The binder, a nanobody, covers a patch of Roseivivax acylphosphatase where a helix lies alongside two β-strands, close to the N-terminus. All structures and binding outcomes described here are computational predictions, and none comes from an assay.

Target sequence: MAEIAAKVTVRGKVQGVGYRAYVQEKAAGAHVRGWVRNAEDGSVEALLAGEALDIEKVVQEMRGGPSGAQVEDVQSAPASTDEARGCKDLVVRQ

Starting binder sequence: QVQLVESGGGLVQAGGSLRLSCAASGSIFSGNYMGWYRQAPGKQRELVAAISKGGDKGYADSVKGRFTLSRDNAKNTVYLQMNSLKPEDTAVYYCNVLARDAYWGQGTQVTVSS

Backbone model:
């Protein structure tokens, strides 16, 4: 199946708790590429590109988060794979 | 505005078959990849099957070989043929645009008795 992309926004106590590294770990295990960053509003934003079922696995892991996080909300929307251009794995961005 | 309508659910014995339908608005259908999701009581909603605009398909391991997706572009409709049904397939089934966690329909209940 062709690659798709999803933009995912995670809210709660999710910055400063190892969340971005957690997403990198789960994405690598699921063969999902893209980027993850801390947003100014306190959320974590990720762009996930890969096969639909692999992206779903990563999103499910993101609902739990690492042990230090308190995930209150996870939202996703379709995105263009062009937003992951140049990403060979899941990279941390500013 | 109603974007997606699921239908075709019902009560069926294990080993039986059902065909689910998802009627979508033309703008939703023509511009997007579509998926079927299911949610059993007390569980998270999960993607079980996906289809691209060009007809490429993907299935969760739990349904491979038993479920088949198809699309009818003239009717803006996606179908999920479910064969060899098992009690663990019991759930409310929803269709949606892939990666979209919004604008969910009412879904259609599938109940598989042993």
């Amino acid at each position: 199946m062709a690659e798709i992309a999803a933009k995912v926004t995670v809210r709660g106590k999710v910055q400063g708790v190892g969340y971005r590294a957690y997403v990198q770990e789960k994405a690598a295990g699921a063969h999902v590429r893209g980027w993850v960053r801390n947003a100014e509003d306190g959320s974590v934003e990720a762009l996930l590109a890969g096969e639909a079922l692999d992206i779903e696995k990563v999103v499910q892991e993101m609902r739990g988060g690492p042990s230090g996080a308190q995930v209150e909300d996870v939202q996703s929307a379709p995105a263009s794979t062009d937003e992951a251009r140049g990403c060979k794995d899941l990279v941390v961005r500013q | 505005q109603v974007q997606l309508v699921e239908s075709g659910g019902g009560l069926v014995q294990a080993g039986g078959s059902l065909r689910l339908s998802c009627a979508a608005s033309g703008s939703i259908f023509s511009g997007n990849y579509m998926g079927w999701y299911r949610q059993a009581p007390g569980k998270q909603r999960e993607l079980v099957a996906a289809i691209s605009k060009g007809g490429d398909k993907g299935y969760a391991d739990s349904v491979k070989g038993r479920f088949t997706l198809s699309r009818d572009n003239a009717k803006n409709t996606v179908y999920l043929q479910m064969n060899s049904l098992k009690p663990e397939d019991t759930a409310v089934y929803y269709c949606n645009v892939l990666a979209r966690d919004a604008y969910w329909g009412q879904g259609t209940q599938v109940t598989v008795s042993s």

Numbering is sequential along each chain and follows no antibody scheme. Initially, the binder's CDR3 loop pairs its backbone with the target strand at S76 and A77. Binder framework residue L47 rests against A52, L53 and E56 of the target helix, while binder A50 in CDR2 meets target M1.

Trial 1 combines R100S and D101S in CDR3, and the predicted consequence is strengthened binding. Binder position 100 stays against target P78. Position 101 gives up a salt bridge to target R63 but keeps its backbone pairing with target S76, adding further hydrogen bonds there and a contact with target Q75. Binder Q44 also reaches target Q60. Closer bonding to the strand may outweigh the lost salt bridge, although neither mutation can be credited alone. The double mutant becomes the incumbent, the design on which the next trial builds.

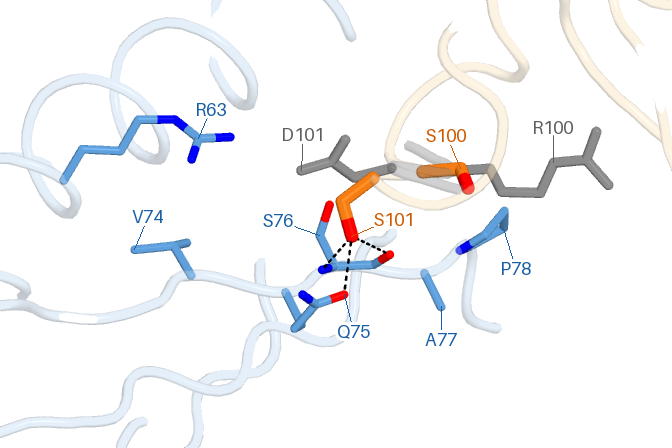
R100S and D101S beside target R63 and V74 to P78, with old side chains gray, new ones orange and target residues blue. Each close-up shows one of several predicted models, with close polar atoms joined by dashes; the text follows the consensus of the predictions, so the two can differ.

In trial 2, the binder bearing S100L is predicted to underperform the incumbent by a wide margin. The serine lies against target P78, whereas the leucine variant cannot be placed reliably on the target. Since the longer arginine was accommodated, hydrophobicity or branching may matter more than length. Serine stays.

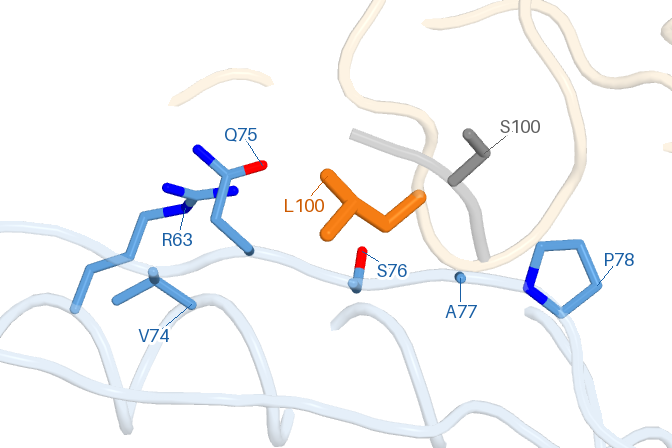
S100L overlaid on the incumbent's pose, near target S76, A77 and P78.

Trial 3 makes Y33D in CDR1, with a beneficial effect on predicted affinity. The tyrosine touches target M1 and I4, while the smaller, charged aspartate reaches only M1. The contacts do not explain the gain. Y33D is carried forward.

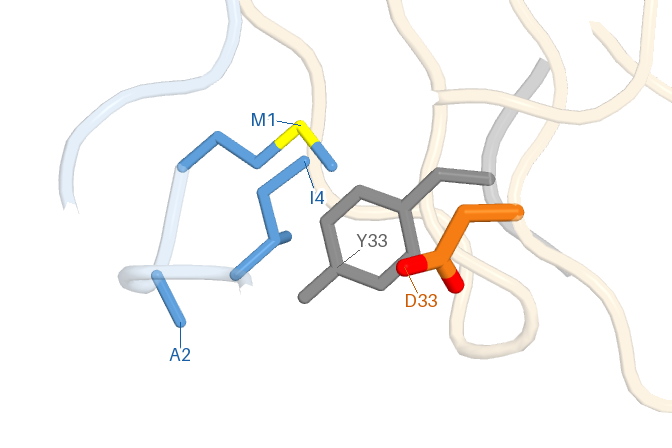
Y33D with target M1, A2 and I4.

Trial 4, L98M in CDR3, gives a worse binder in the prediction. Both side chains contact target I4 and A52, so the difference may lie in shape, with branched leucine fitting this nonpolar spot better than flexible methionine. Leucine is retained.

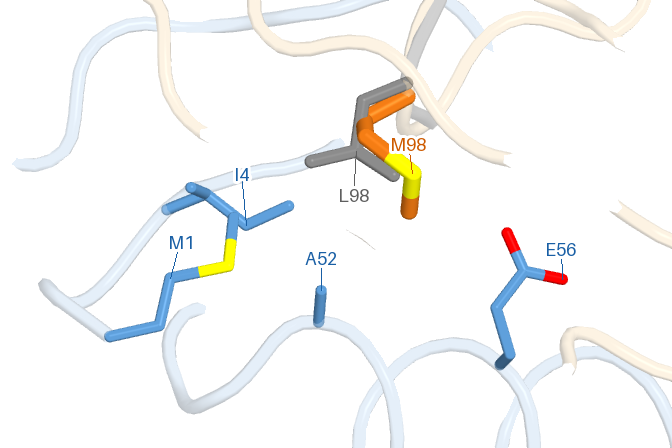
L98M among target M1, I4, A52 and E56.

Against the incumbent, the S100F variant of trial 5 loses heavily on predicted affinity. The serine only grazes target S76, A77 and P78, yet with phenylalanine no dependable binding mode emerges. As with leucine, a hydrophobic group here may disturb the loop's conformation. The mutation is dropped.

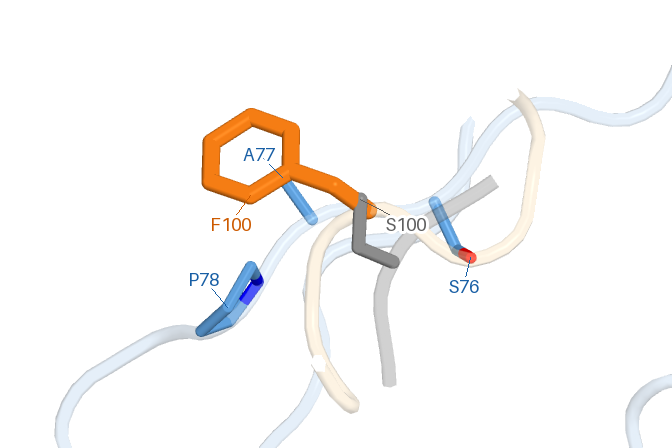
S100F superimposed on the incumbent's pose, beside target S76, A77 and P78.

Trial 6 pairs D33F in CDR1 with S101R in CDR3, and the computed consequence is greatly weakened binding. In the incumbent, binder D33 touches target M1 and binder S101 hydrogen-bonds to target S76; the variant's placement is uncertain. Arginine may crowd the strand pairing, but the two mutations cannot be separated. Neither is kept.

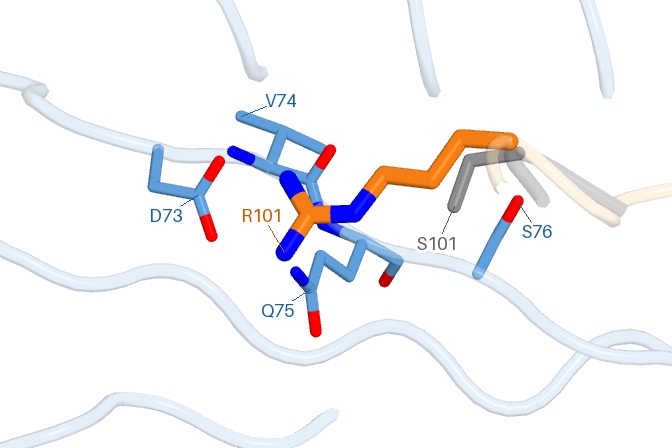
S101R laid onto the incumbent's pose, with target D73 to S76.

In trial 7, the binder bearing A99Y in CDR3 is expected to underperform the incumbent. Alanine contacts target A6. Tyrosine keeps that contact and the backbone bonds to target S76 and A77, extends to target I4, A52, I55 and E56, and hydrogen-bonds to the helix backbone. Binder L47 gains a hydrogen bond to target E56, but binder S101 loses one to target S76, and binder D33 and L98 part from target M1 and A52, respectively. The rigid ring may fit only by displacing its neighbors. The incumbent stands.

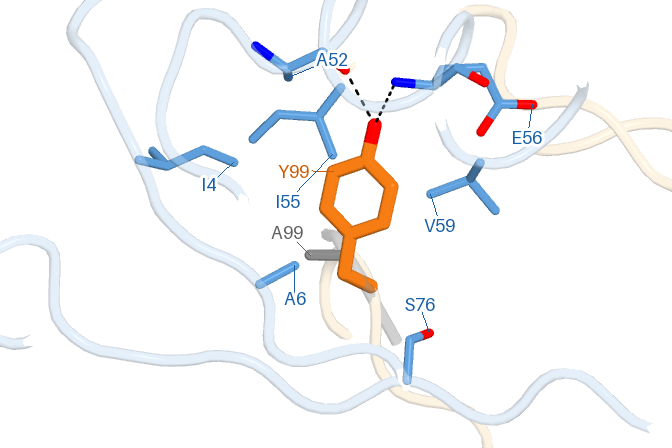
A99Y amid target I4, A6, A52, I55 and E56.

Trial 8 introduces D56Y in the binder's CDR2, with a detrimental effect on modelled affinity. The aspartate rests on target M1, whereas tyrosine merely brushes target M1 and A2, and binder D33 loses its M1 contact. The ring apparently finds little surface to bury against, and aspartate remains.

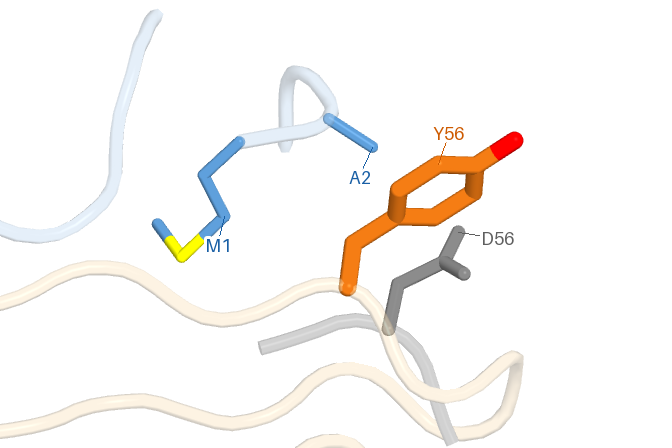
Binder mutation D56Y next to target M1 and A2.

Trial 9, S101H, yields a far worse binder by prediction. Histidine keeps the contact with target Q75 and the backbone pairing with target S76, but lies against S76 without serine's additional hydrogen bonds. Binder D33 also leaves target M1. A small hydroxyl side chain probably suits this strand edge better than a ring, and serine is kept.

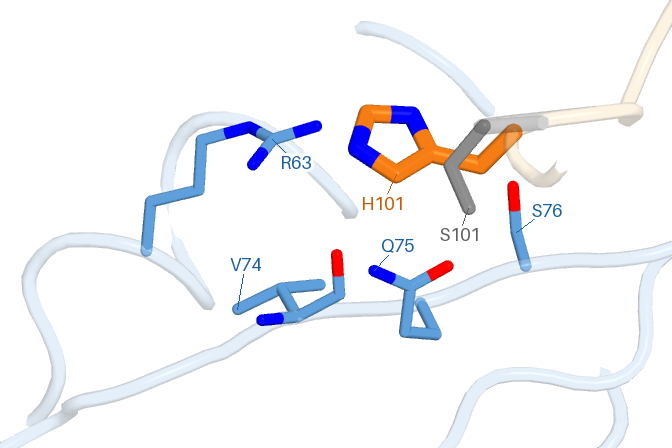
S101H with target R63, V74, Q75 and S76.

Against the incumbent, the A99M variant of trial 10 wins on predicted affinity. Methionine reaches beyond target A6 to I4, A52, I55 and E56, in the largely nonpolar groove between strand and helix, while the backbone bonds to target S76 and A77 persist. Only the contact of binder D33 with target M1 is lost. Tyrosine reached the same residues, which suggests that methionine's flexibility lets it fill the groove with less disruption. A99M joins the incumbent.

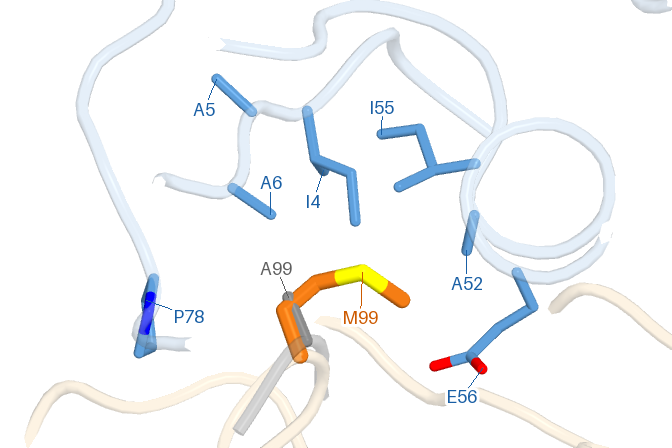
A99M amid target I4, A6, A52, I55 and E56.

Trial 11 makes K57R in CDR2, and the expected consequence is preserved binding. Both positively charged side chains only skim target M1, consistent with a peripheral position. The incumbent keeps lysine.

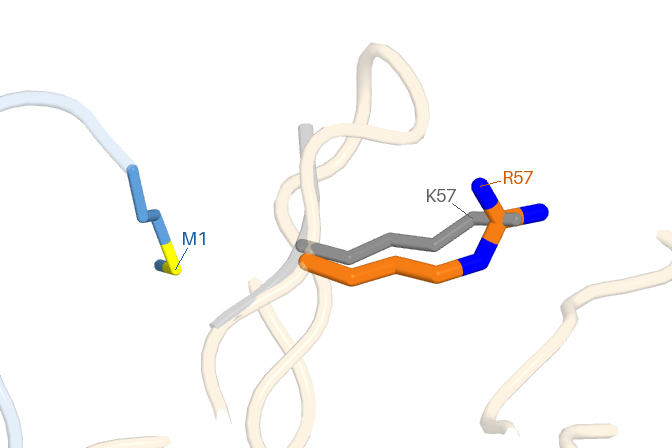
K57R near target M1.

In trial 12, the binder bearing L98Y is predicted to fall far short of the incumbent. Tyrosine retains the contacts with target I4 and A52 and hydrogen-bonds to the A52 backbone. Binder D56 newly touches target A2, and binder M99 adds target V59 and S76. However, the framework loses the hydrogen bond from binder Y37 to target E56 and the contacts of binder Q44 and R45 with target Q60. The larger ring may lever the framework off the helix, and it is not adopted.

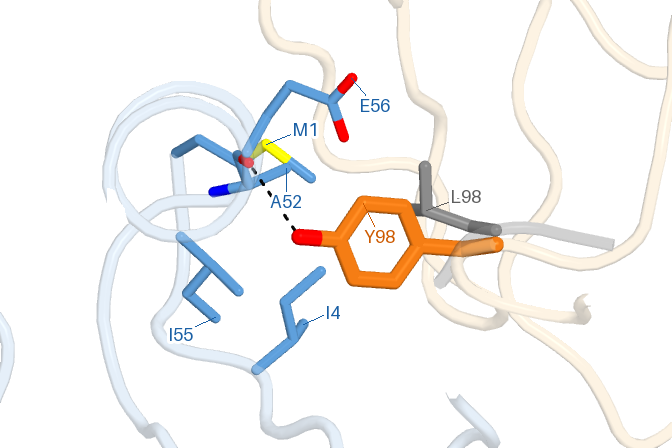
L98Y among target M1, I4, A52, I55 and E56.

Trial 13 combines V97A and M99S in CDR3, with a strongly detrimental effect on computed affinity. In the incumbent, valine rests on target P78 and methionine occupies the groove; with both shortened, no reliable complex is obtained. Lost nonpolar packing is a plausible cause, though each mutation's share is unknown. Both are discarded.

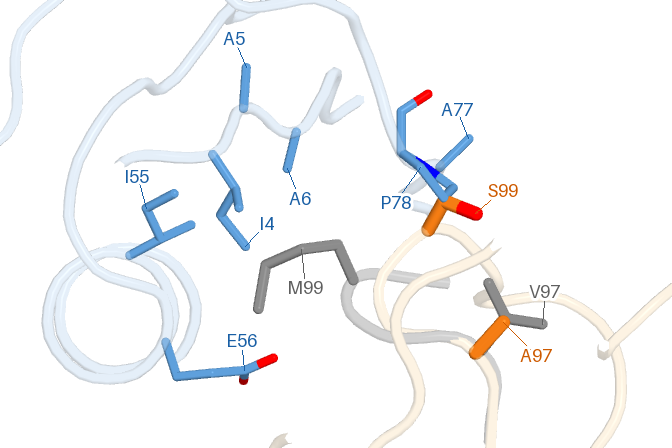
V97A and M99S overlaid on the incumbent's pose, with target I4, A6, I55, E56 and P78.

Trial 14, L98I, produces a worse binder in the model. Leucine sits against target I4 and A52, whereas isoleucine makes only glancing contact with these and target P78. Branching nearer the backbone seems to spoil the fit despite equal size. Leucine stays.

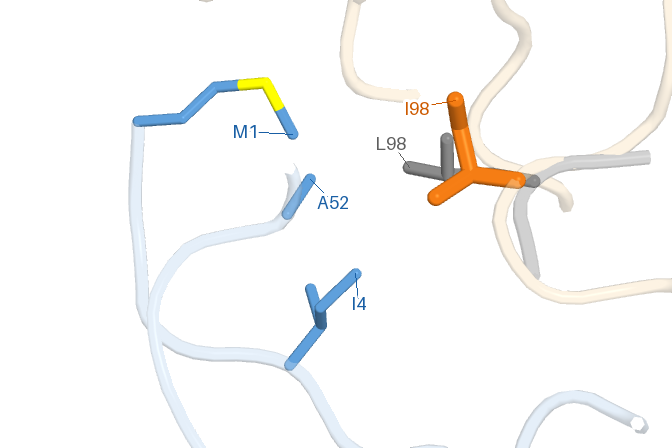
L98I beside target M1, I4 and A52.

Against the incumbent, the M99K variant of trial 15 loses badly on predicted affinity. Methionine's contacts with target I4, A6 and the helix give way to an uncertain placement. Lysine is similarly long and flexible, so the likely penalty is burial of its charge, even with target E56 nearby. Methionine is retained.

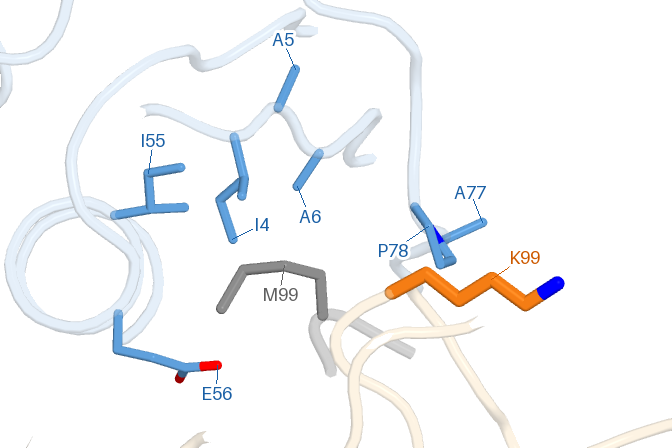
M99K superimposed on the incumbent's pose, among target I4, A6, I55 and E56.

Trial 16 makes K57I, and the predicted consequence is essentially unchanged binding. Isoleucine, like lysine, scarcely reaches target M1, so charge appears unimportant here. The mutation is not carried forward.

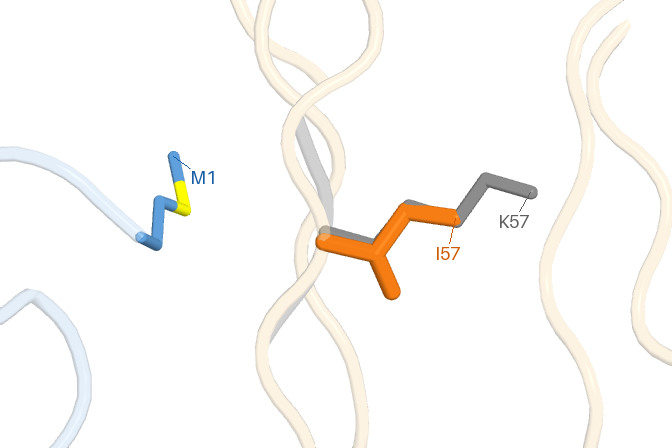
K57I near target M1.

The best design overall is that of trial 10, which carries Y33D, A99M, R100S and D101S. It is predicted to bind far better than the starting design, and its interface is modelled with confidence.

Final binder sequence: QVQLVESGGGLVQAGGSLRLSCAASGSIFSGNDMGWYRQAPGKQRELVAAISKGGDKGYADSVKGRFTLSRDNAKNTVYLQMNSLKPEDTAVYYCNVLMSSAYWGQGTQVTVSS

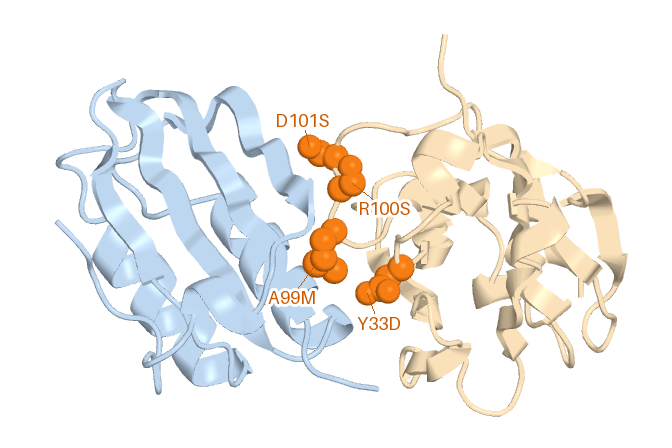
The final complex, with the target pale blue, the binder pale orange and side chains that differ from the start as orange spheres.

On this target, the predictions favor a CDR3 that pairs its backbone with target S76 and A77 while filling the adjacent groove. Binder position 99 does best with a long, flexible, uncharged methionine, and position 98 with leucine against target I4 and A52, while binder V97 covers target P78. Small, polar serines are favored at binder positions 100 and 101. Framework residues Y37, Q44, R45 and L47 hold the target helix, and their contacts appear worth preserving. At the binder's periphery, aspartate is preferred to tyrosine at 33 and 56, whereas 57 tolerates both replacements tried. The predictions disfavor aromatic rings at binder positions 98 to 101, leucine at 100 and lysine at 99, and they caution against adding local contacts at the expense of the strand pairing or the framework's hold on the helix.